Target, an archaeal glutaredoxin domain-containing protein (possibly a single domain of it): MIEIYGKSNCGYCDKSVNLAKKYKLKYEYKDATDLDTYSELLEKIGTVPTVPQIFWNGNHIGGYESFVTEIENTREYGQDGF

Starting binder, an 80-residue minibinder: SPLERLIRKIYAEINRIRDAFNAGDERGVNEIGQRLKELLAQLSAKEAQDLFLEVKKEKSLSEPAKRFILQLITEAAVAQ

This is the structural model for those sequences.
Amino acid sequence: MIEIYGKSNCGYCDKSVNLAKKYKLKYEYKDATDLDTYSELLEKIGTVPTVPQIFWNGNHIGGYESFVTEIENTREYGQDGF
Amino acid sequence: SPLERLIRKIYAEINRIRDAFNAGDERGVNEIGQRLKELLAQLSAKEAQDLFLEVKKEKSLSEPAKRFILQLITEAAVAQ
């Protein structure tokens, strides 16, 4: 389960969603411009330097570049079902 | 410092929003909100995040006023 905290007009947010779709990963998109969602994100990671912020199975992995890296690492270890 | 002046202007608008909410002045809330939004856009994401936490703790704001202000700050924090 991938959770993507992002906003509209955000290229890396769109890229992150497209990347999850490309690899058929189950994902949920959360609007970080909503104050309740933003507050939730702040509580989970302490600081929100940028969007997107991405969680994989509840683990904070970072932004888009971290997501790319994590997918590459997972695929190199031959994990099925992401 | 320029940041201190910006923060003072931001709190002045927050106080005006509080007063407008207490008076039931819906048009005033929206007009002041636009000015506040322009000031908030000048903050860094970290500065906006710090302000979010300060406003969240502010006991002198009614819940509707607090949520209105926090929504504007949130938009500024993630616009970066």

The site consists of a helical stretch of the target (L35, D36, Y38, S39, L42, E43) and nearby loops (K7, A32 to D34, G46 to P49, V51). The binder meets it with Q49, F52 and K56 from helix 3, and R67, L70, Q71, T74, A77 and V78 from helix 4. All structures and effects described here are predicted by models, and none has been checked in the laboratory. Each mutant is compared with the parent sequence, meaning the best design so far, and substitutions always refer to the binder.

F52L with E75D is predicted to be strongly deleterious. In helix 3, the F52 ring lies across target Y38, S39 and L42, whereas leucine reaches only Y38. Position 75, in helix 4, just grazes target T33 as either acid. The reduced coverage at 52 is the likelier cause, although the substitutions are not separated.

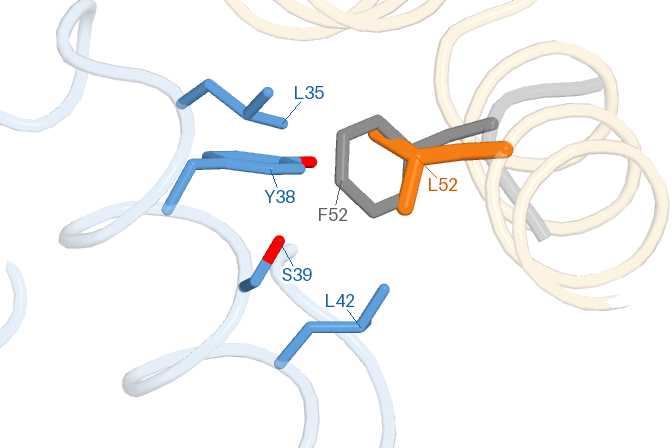
F52L beside target L35, Y38, S39 and L42, with the old side chain in gray, the new one in orange and target residues in blue. Dashes in these pictures mark polar contacts in a single prediction; only those that persist from model to model count as bonds in the text.

The helix 4 pair R67V and Q71L is also predicted to be highly deleterious, and the binder cannot be placed reliably. In the parent, R67 packs against target L35 and forms a salt bridge with D36, while Q71 hydrogen-bonds to the target backbone at T33 and L35. Valine and leucine side chains can supply neither polar interaction.

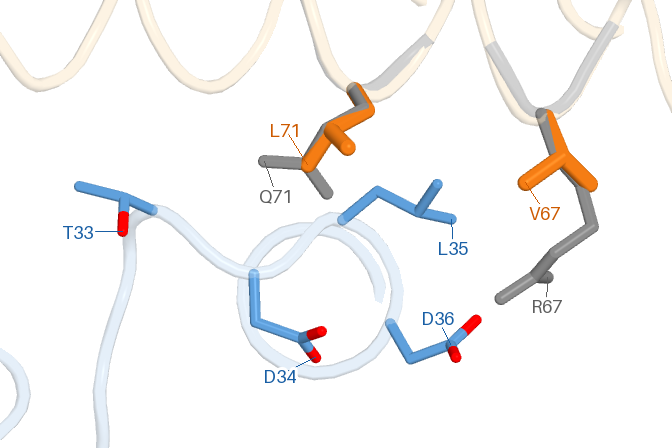
R67V and Q71L laid onto the parent's pose, near target T33, D34, L35 and D36.

Combining Q71N and A79V has a large deleterious predicted effect. Asparagine keeps the amide but is one carbon shorter, and only brushes target L35, apparently unable to reach the backbone. At the end of helix 4, A79 grazes target K7, while V79 packs against P49 and T50. That added packing does not rescue the mutant.

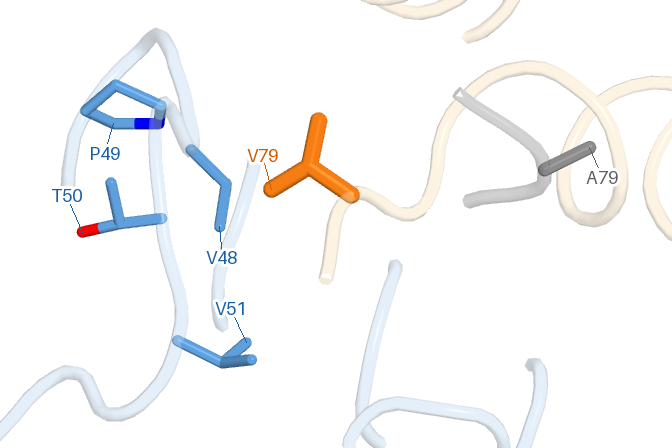
A79V near target V48, P49, T50 and V51, with the old binder laid onto the new pose.

Q71M alone is predicted to be severely deleterious and yields no dependable model of the complex. Methionine is about as long as glutamine but lacks its amide, which suggests that the hydrogen bonds to the backbone of target T33 and L35 are what this position contributes.

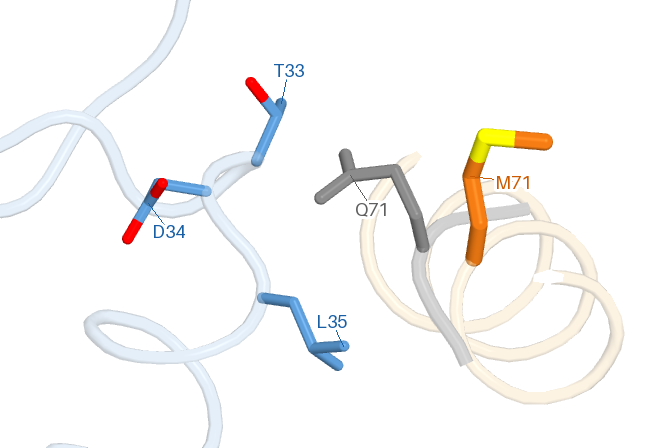
Q71M next to target T33, D34 and L35.

For F52L with V78A, the prediction is again strongly deleterious. L52 touches only target Y38. Late in helix 4, V78 packs against target T33, Y38 and V51, and the smaller alanine loses V51. The salt bridge from binder K56 to target E43 also disappears. Both substitutions remove hydrophobic surface, and either could be responsible.

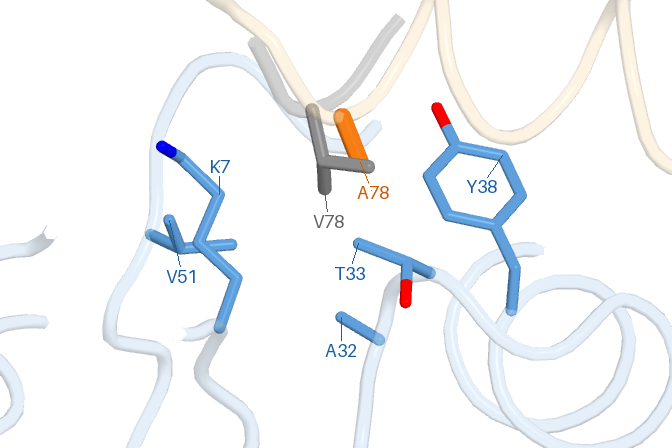
V78A among target K7, A32, T33, Y38 and V51.

Q71R plus A79E is predicted to be very deleterious, leaving the binding mode unresolved. Arginine can donate hydrogen bonds, but it is longer than glutamine and may not fit against the backbone of target T33 and L35. The charge introduced at 79, where alanine only skims target K7, cannot be assessed separately.

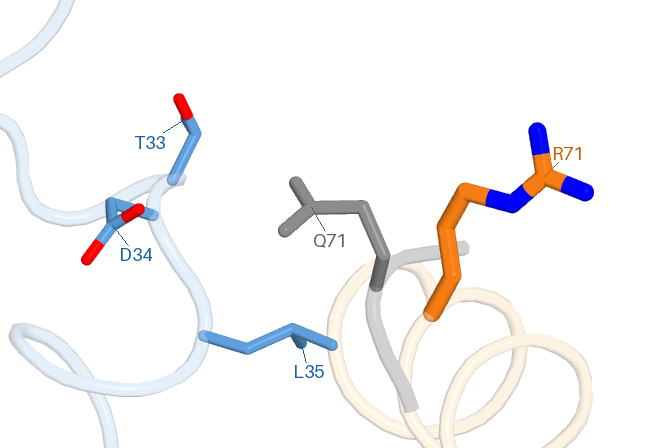
Q71R alongside target T33, D34 and L35.

N22A with K46E is predicted to be beneficial, and this mutant becomes the parent sequence. Neither position 22 in helix 1 nor position 46 in helix 3 contacts the target consistently, before or after. Binder L53 gains packing against target L42, but the contacts do not otherwise explain the result.

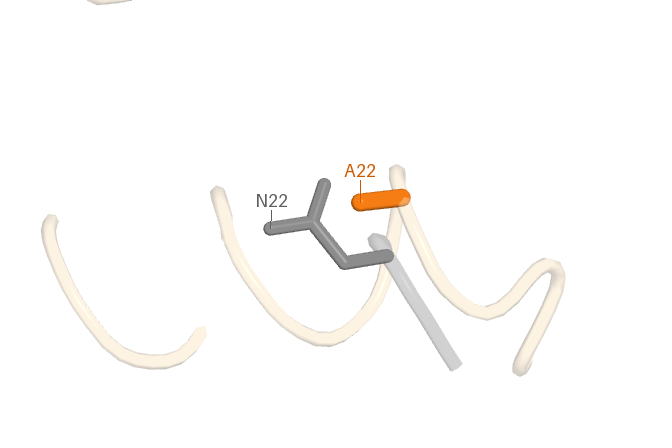
N22A, with no target residue close enough to be drawn.

A deleterious effect is predicted for Q49G with V78L. In helix 3, Q49 packs against target L42 and T47 and hydrogen-bonds to T47 and the V48 backbone, whereas glycine only grazes Y38 and L42. L78 keeps target T33 and Y38 and picks up A32, but loses K7 and V51. Binder R67 also loses its salt bridge and Q71 its backbone hydrogen bonds, so the bulkier leucine may be displacing helix 4.

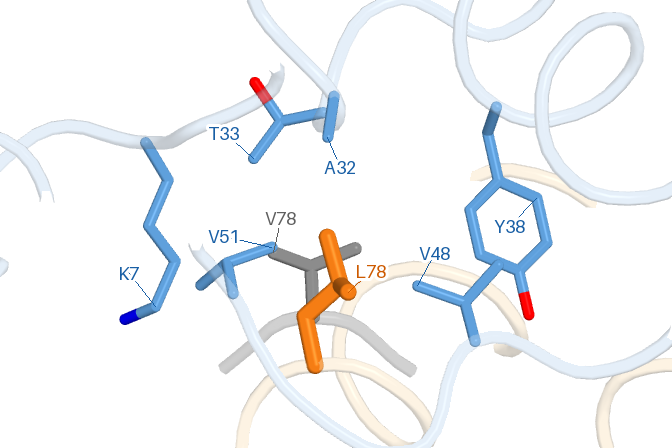
V78L surrounded by target K7, A32, T33, Y38, V48 and V51.

L70V and T74G together are predicted to be strongly deleterious, and no convincing bound position emerges. Along helix 4 of the parent, L70 rests on target L35, and T74 on T33, L35 and Y38. Both replacements offer less surface to this patch, and glycine may also destabilize the helix.

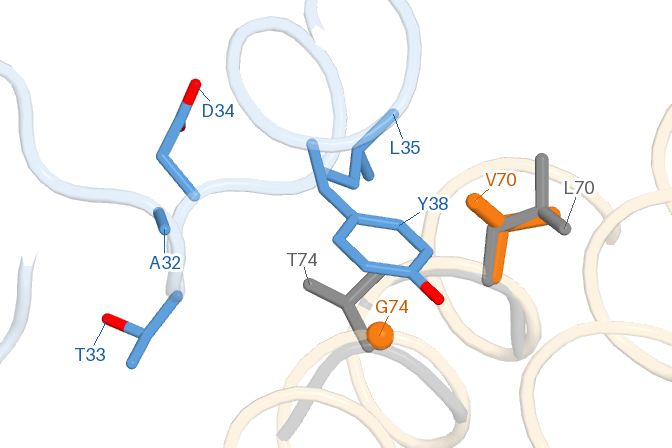
L70V and T74G laid onto the parent's pose, facing target A32, T33, D34, L35 and Y38.

By itself, T74N is predicted to be highly deleterious, again without a reliable placement. Asparagine would put a larger, more polar group where threonine sits against target L35 and Y38. A plausible reading is that this spot is too tight or too hydrophobic for an amide.

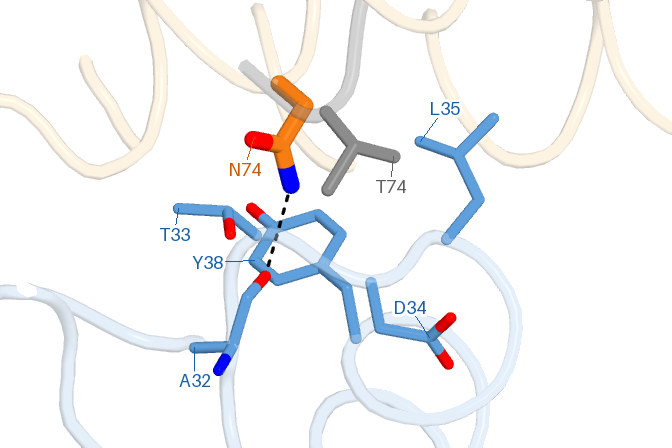
T74N close to target A32, T33, D34, L35 and Y38.

Pairing F52L with K56T is predicted to be severely deleterious. K56, in helix 3, hydrogen-bonds to target S39 and forms a salt bridge with E43, but the short, uncharged threonine makes no lasting contact. L52 retains only target Y38, and binder Q49 and L53 both lose their packing on target L42, suggesting that helix 3 loosens broadly.

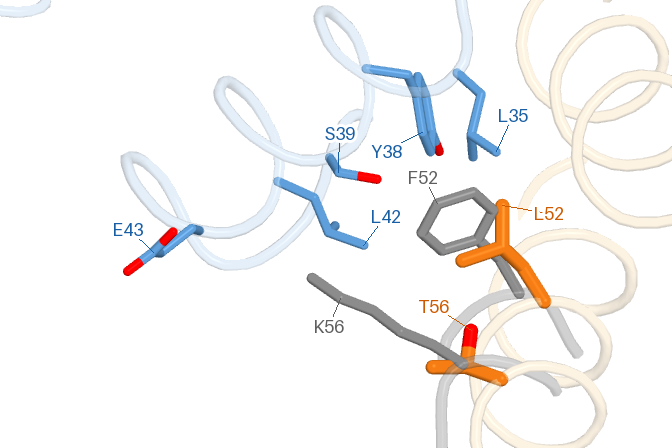
F52L and K56T opposite target L35, Y38, S39, L42 and E43.

The prediction for A45H with T74A is beneficial, so both substitutions enter the parent sequence. In helix 3, A45 has no persistent contact, while histidine packs against target P49. A74 gives up target T33 but keeps L35 and Y38. Alanine is small, nonpolar and favorable in helices, which may suit this close approach, though this mutant cannot apportion the credit.

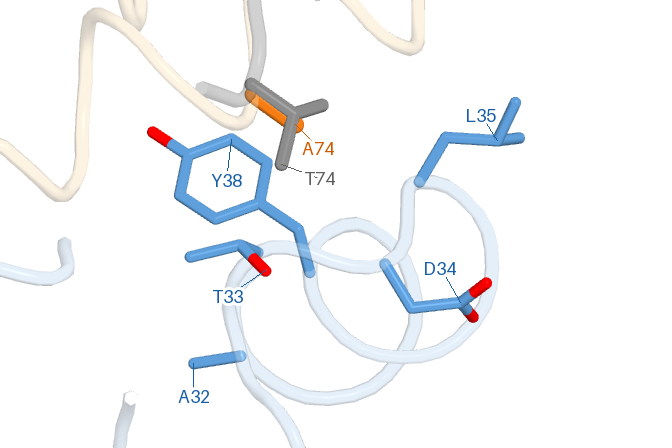
T74A against target A32, T33, D34, L35 and Y38.

A77I with A79R carries a large deleterious predicted effect. In helix 4, isoleucine packs against target Y38 just as A77 does, with no new partner, and R79 loses the faint contact with target K7. Binder Q49 loses its packing on target L42 and its hydrogen bond to T47. Extra bulk beside Y38 may shift the binder, and arginine near a lysine may be unfavorable too.

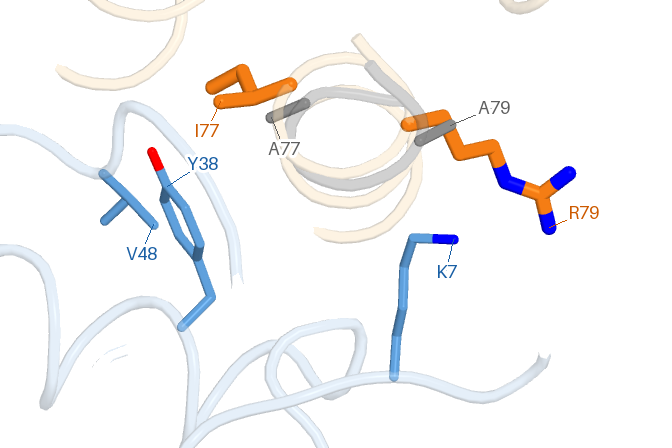
A77I and A79R near target K7, Y38 and V48.

F52M and K56R are jointly predicted to be strongly deleterious. Arginine preserves the hydrogen bond to target S39, but methionine, like leucine, covers only Y38, and binder L53 loses target L42. This points to a need for the broad, flat ring at 52, without excluding a cost from R56.

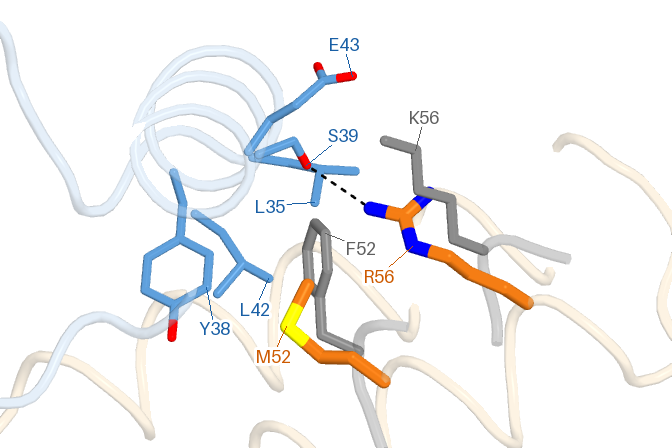
F52M and K56R beside target L35, Y38, S39, L42 and E43.

With F52I and L70I, the predicted effect is highly deleterious, and the binder's position becomes uncertain. The parent's F52 spans target Y38, S39 and L42, and L70 contacts L35. Isoleucine remains hydrophobic but branches close to the backbone, so shape probably matters at one or both positions.

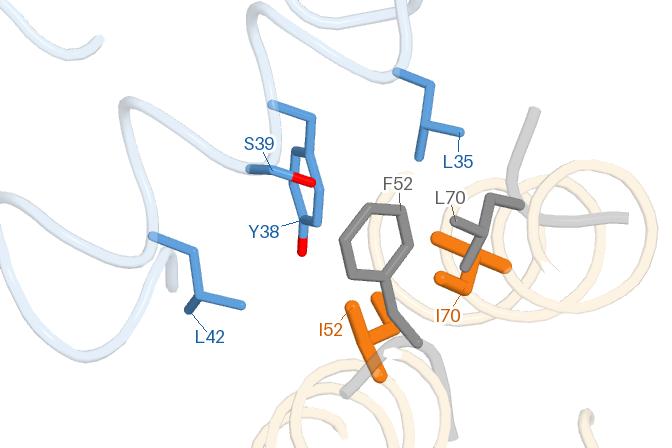
F52I and L70I with target L35, Y38, S39 and L42.

A77H plus V78A is predicted to be very deleterious. Despite its size, H77 makes only glancing contact with target Y38, against which alanine packs. A78 keeps target A32, T33 and Y38 but loses K7 and V51, and binder H45 comes off target P49. A poor fit at 77 and an underfilled space at 78 could both contribute.

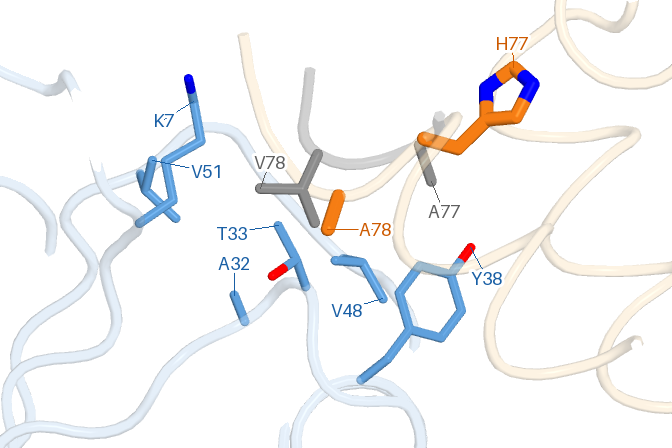
A77H and V78A among target K7, A32, T33, Y38, V48 and V51.

Q49A is predicted to be beneficial and is carried into the parent sequence. Alanine gives up the hydrogen bonds to target T47 and the V48 backbone but still packs against L42 and T47. Meanwhile binder H45 gains target V48, F52 gains L35, and the V78 backbone hydrogen-bonds to K7. The smaller residue seems to let the binder settle more closely, while retaining a methyl group for packing that glycine lacks.

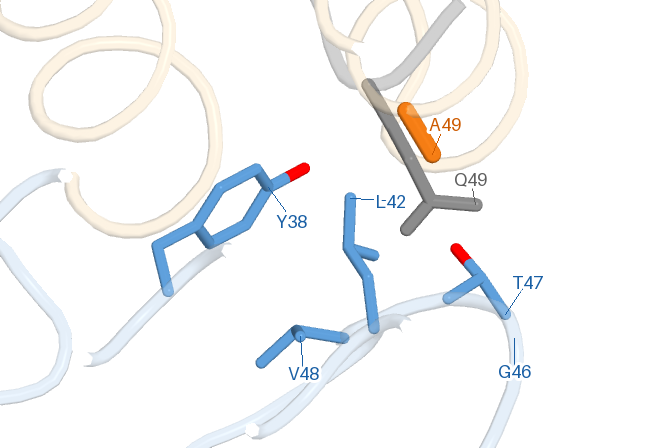
Q49A near target Y38, L42, G46, T47 and V48.

F52L with E75T is predicted to be strongly deleterious. The ring now spans target L35, Y38, S39 and L42, and leucine again holds only Y38. Position 75 skims target T33 either way. Binder A79 and Q80 gain contacts with target V51 and C10, respectively, but these apparently do not offset the loss of the ring and of packing by binder H45 and A49.

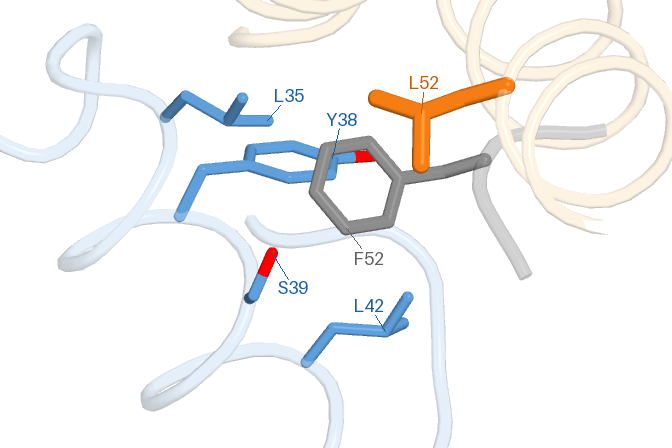
F52L next to target L35, Y38, S39 and L42.

The reversions H45A and E46K are together predicted to be neutral, and the parent sequence is kept. H45 packs against target V48 and P49 and hydrogen-bonds to the P49 backbone, whereas alanine touches that loop only lightly. Position 46 grazes target T47 with either charge. Unless their effects cancel, neither H45 nor E46 matters much here, which hints that T74A and N22A account for the earlier gains.

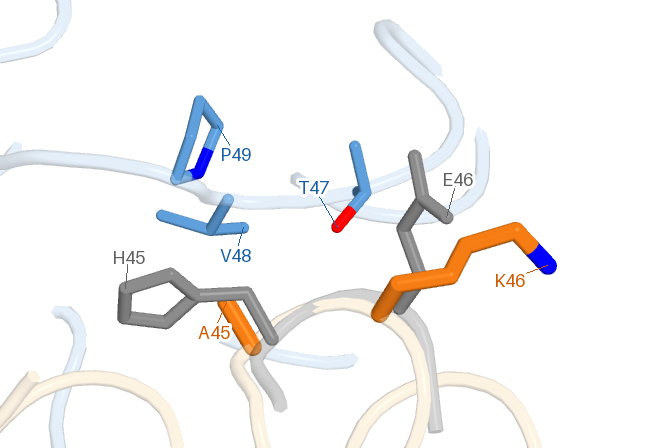
H45A and E46K beside target T47, V48 and P49.

The best design carries N22A, A45H, K46E, Q49A and T74A. It is predicted to be a large improvement on the start, with a confidently modelled interface.

Its sequence is: SPLERLIRKIYAEINRIRDAFAAGDERGVNEIGQRLKELLAQLSHEEAADLFLEVKKEKSLSEPAKRFILQLIAEAAVAQ

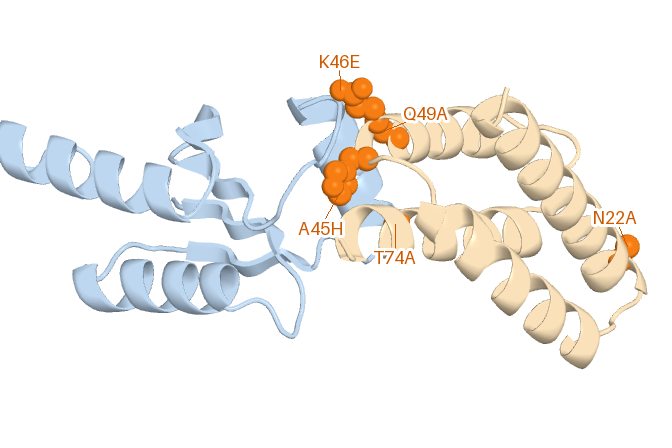
The final complex, with the target in pale blue, the binder in pale orange and the side chains that differ from the start as orange spheres.

For this target, the predictions favor close hydrophobic packing on L35, Y38 and L42, bordered by polar contacts. They favor phenylalanine at binder position 52 to span that surface, and glutamine at 71 to hydrogen-bond to the target backbone at T33 and L35. Every mutant that replaces either is strongly deleterious in the models, though only position 71 is changed alone. Alanine is favored at 49, against target L42 and T47, and appears well suited to 74 and 77, against Y38. On the evidence of paired substitutions, the predictions also favor keeping L70 on target L35, a medium-sized V78 between target T33, Y38 and V51, and the positive charges of K56 and R67 opposite target E43 and D36. Binder positions 45 and 46 appear tolerant.

The predictions argue against non-aromatic replacements at 52, loss or repositioning of the amide at 71, and asparagine at 74. Less directly, they disfavor glycine at 49 or 74, added bulk at 77, and either shrinking or enlarging V78.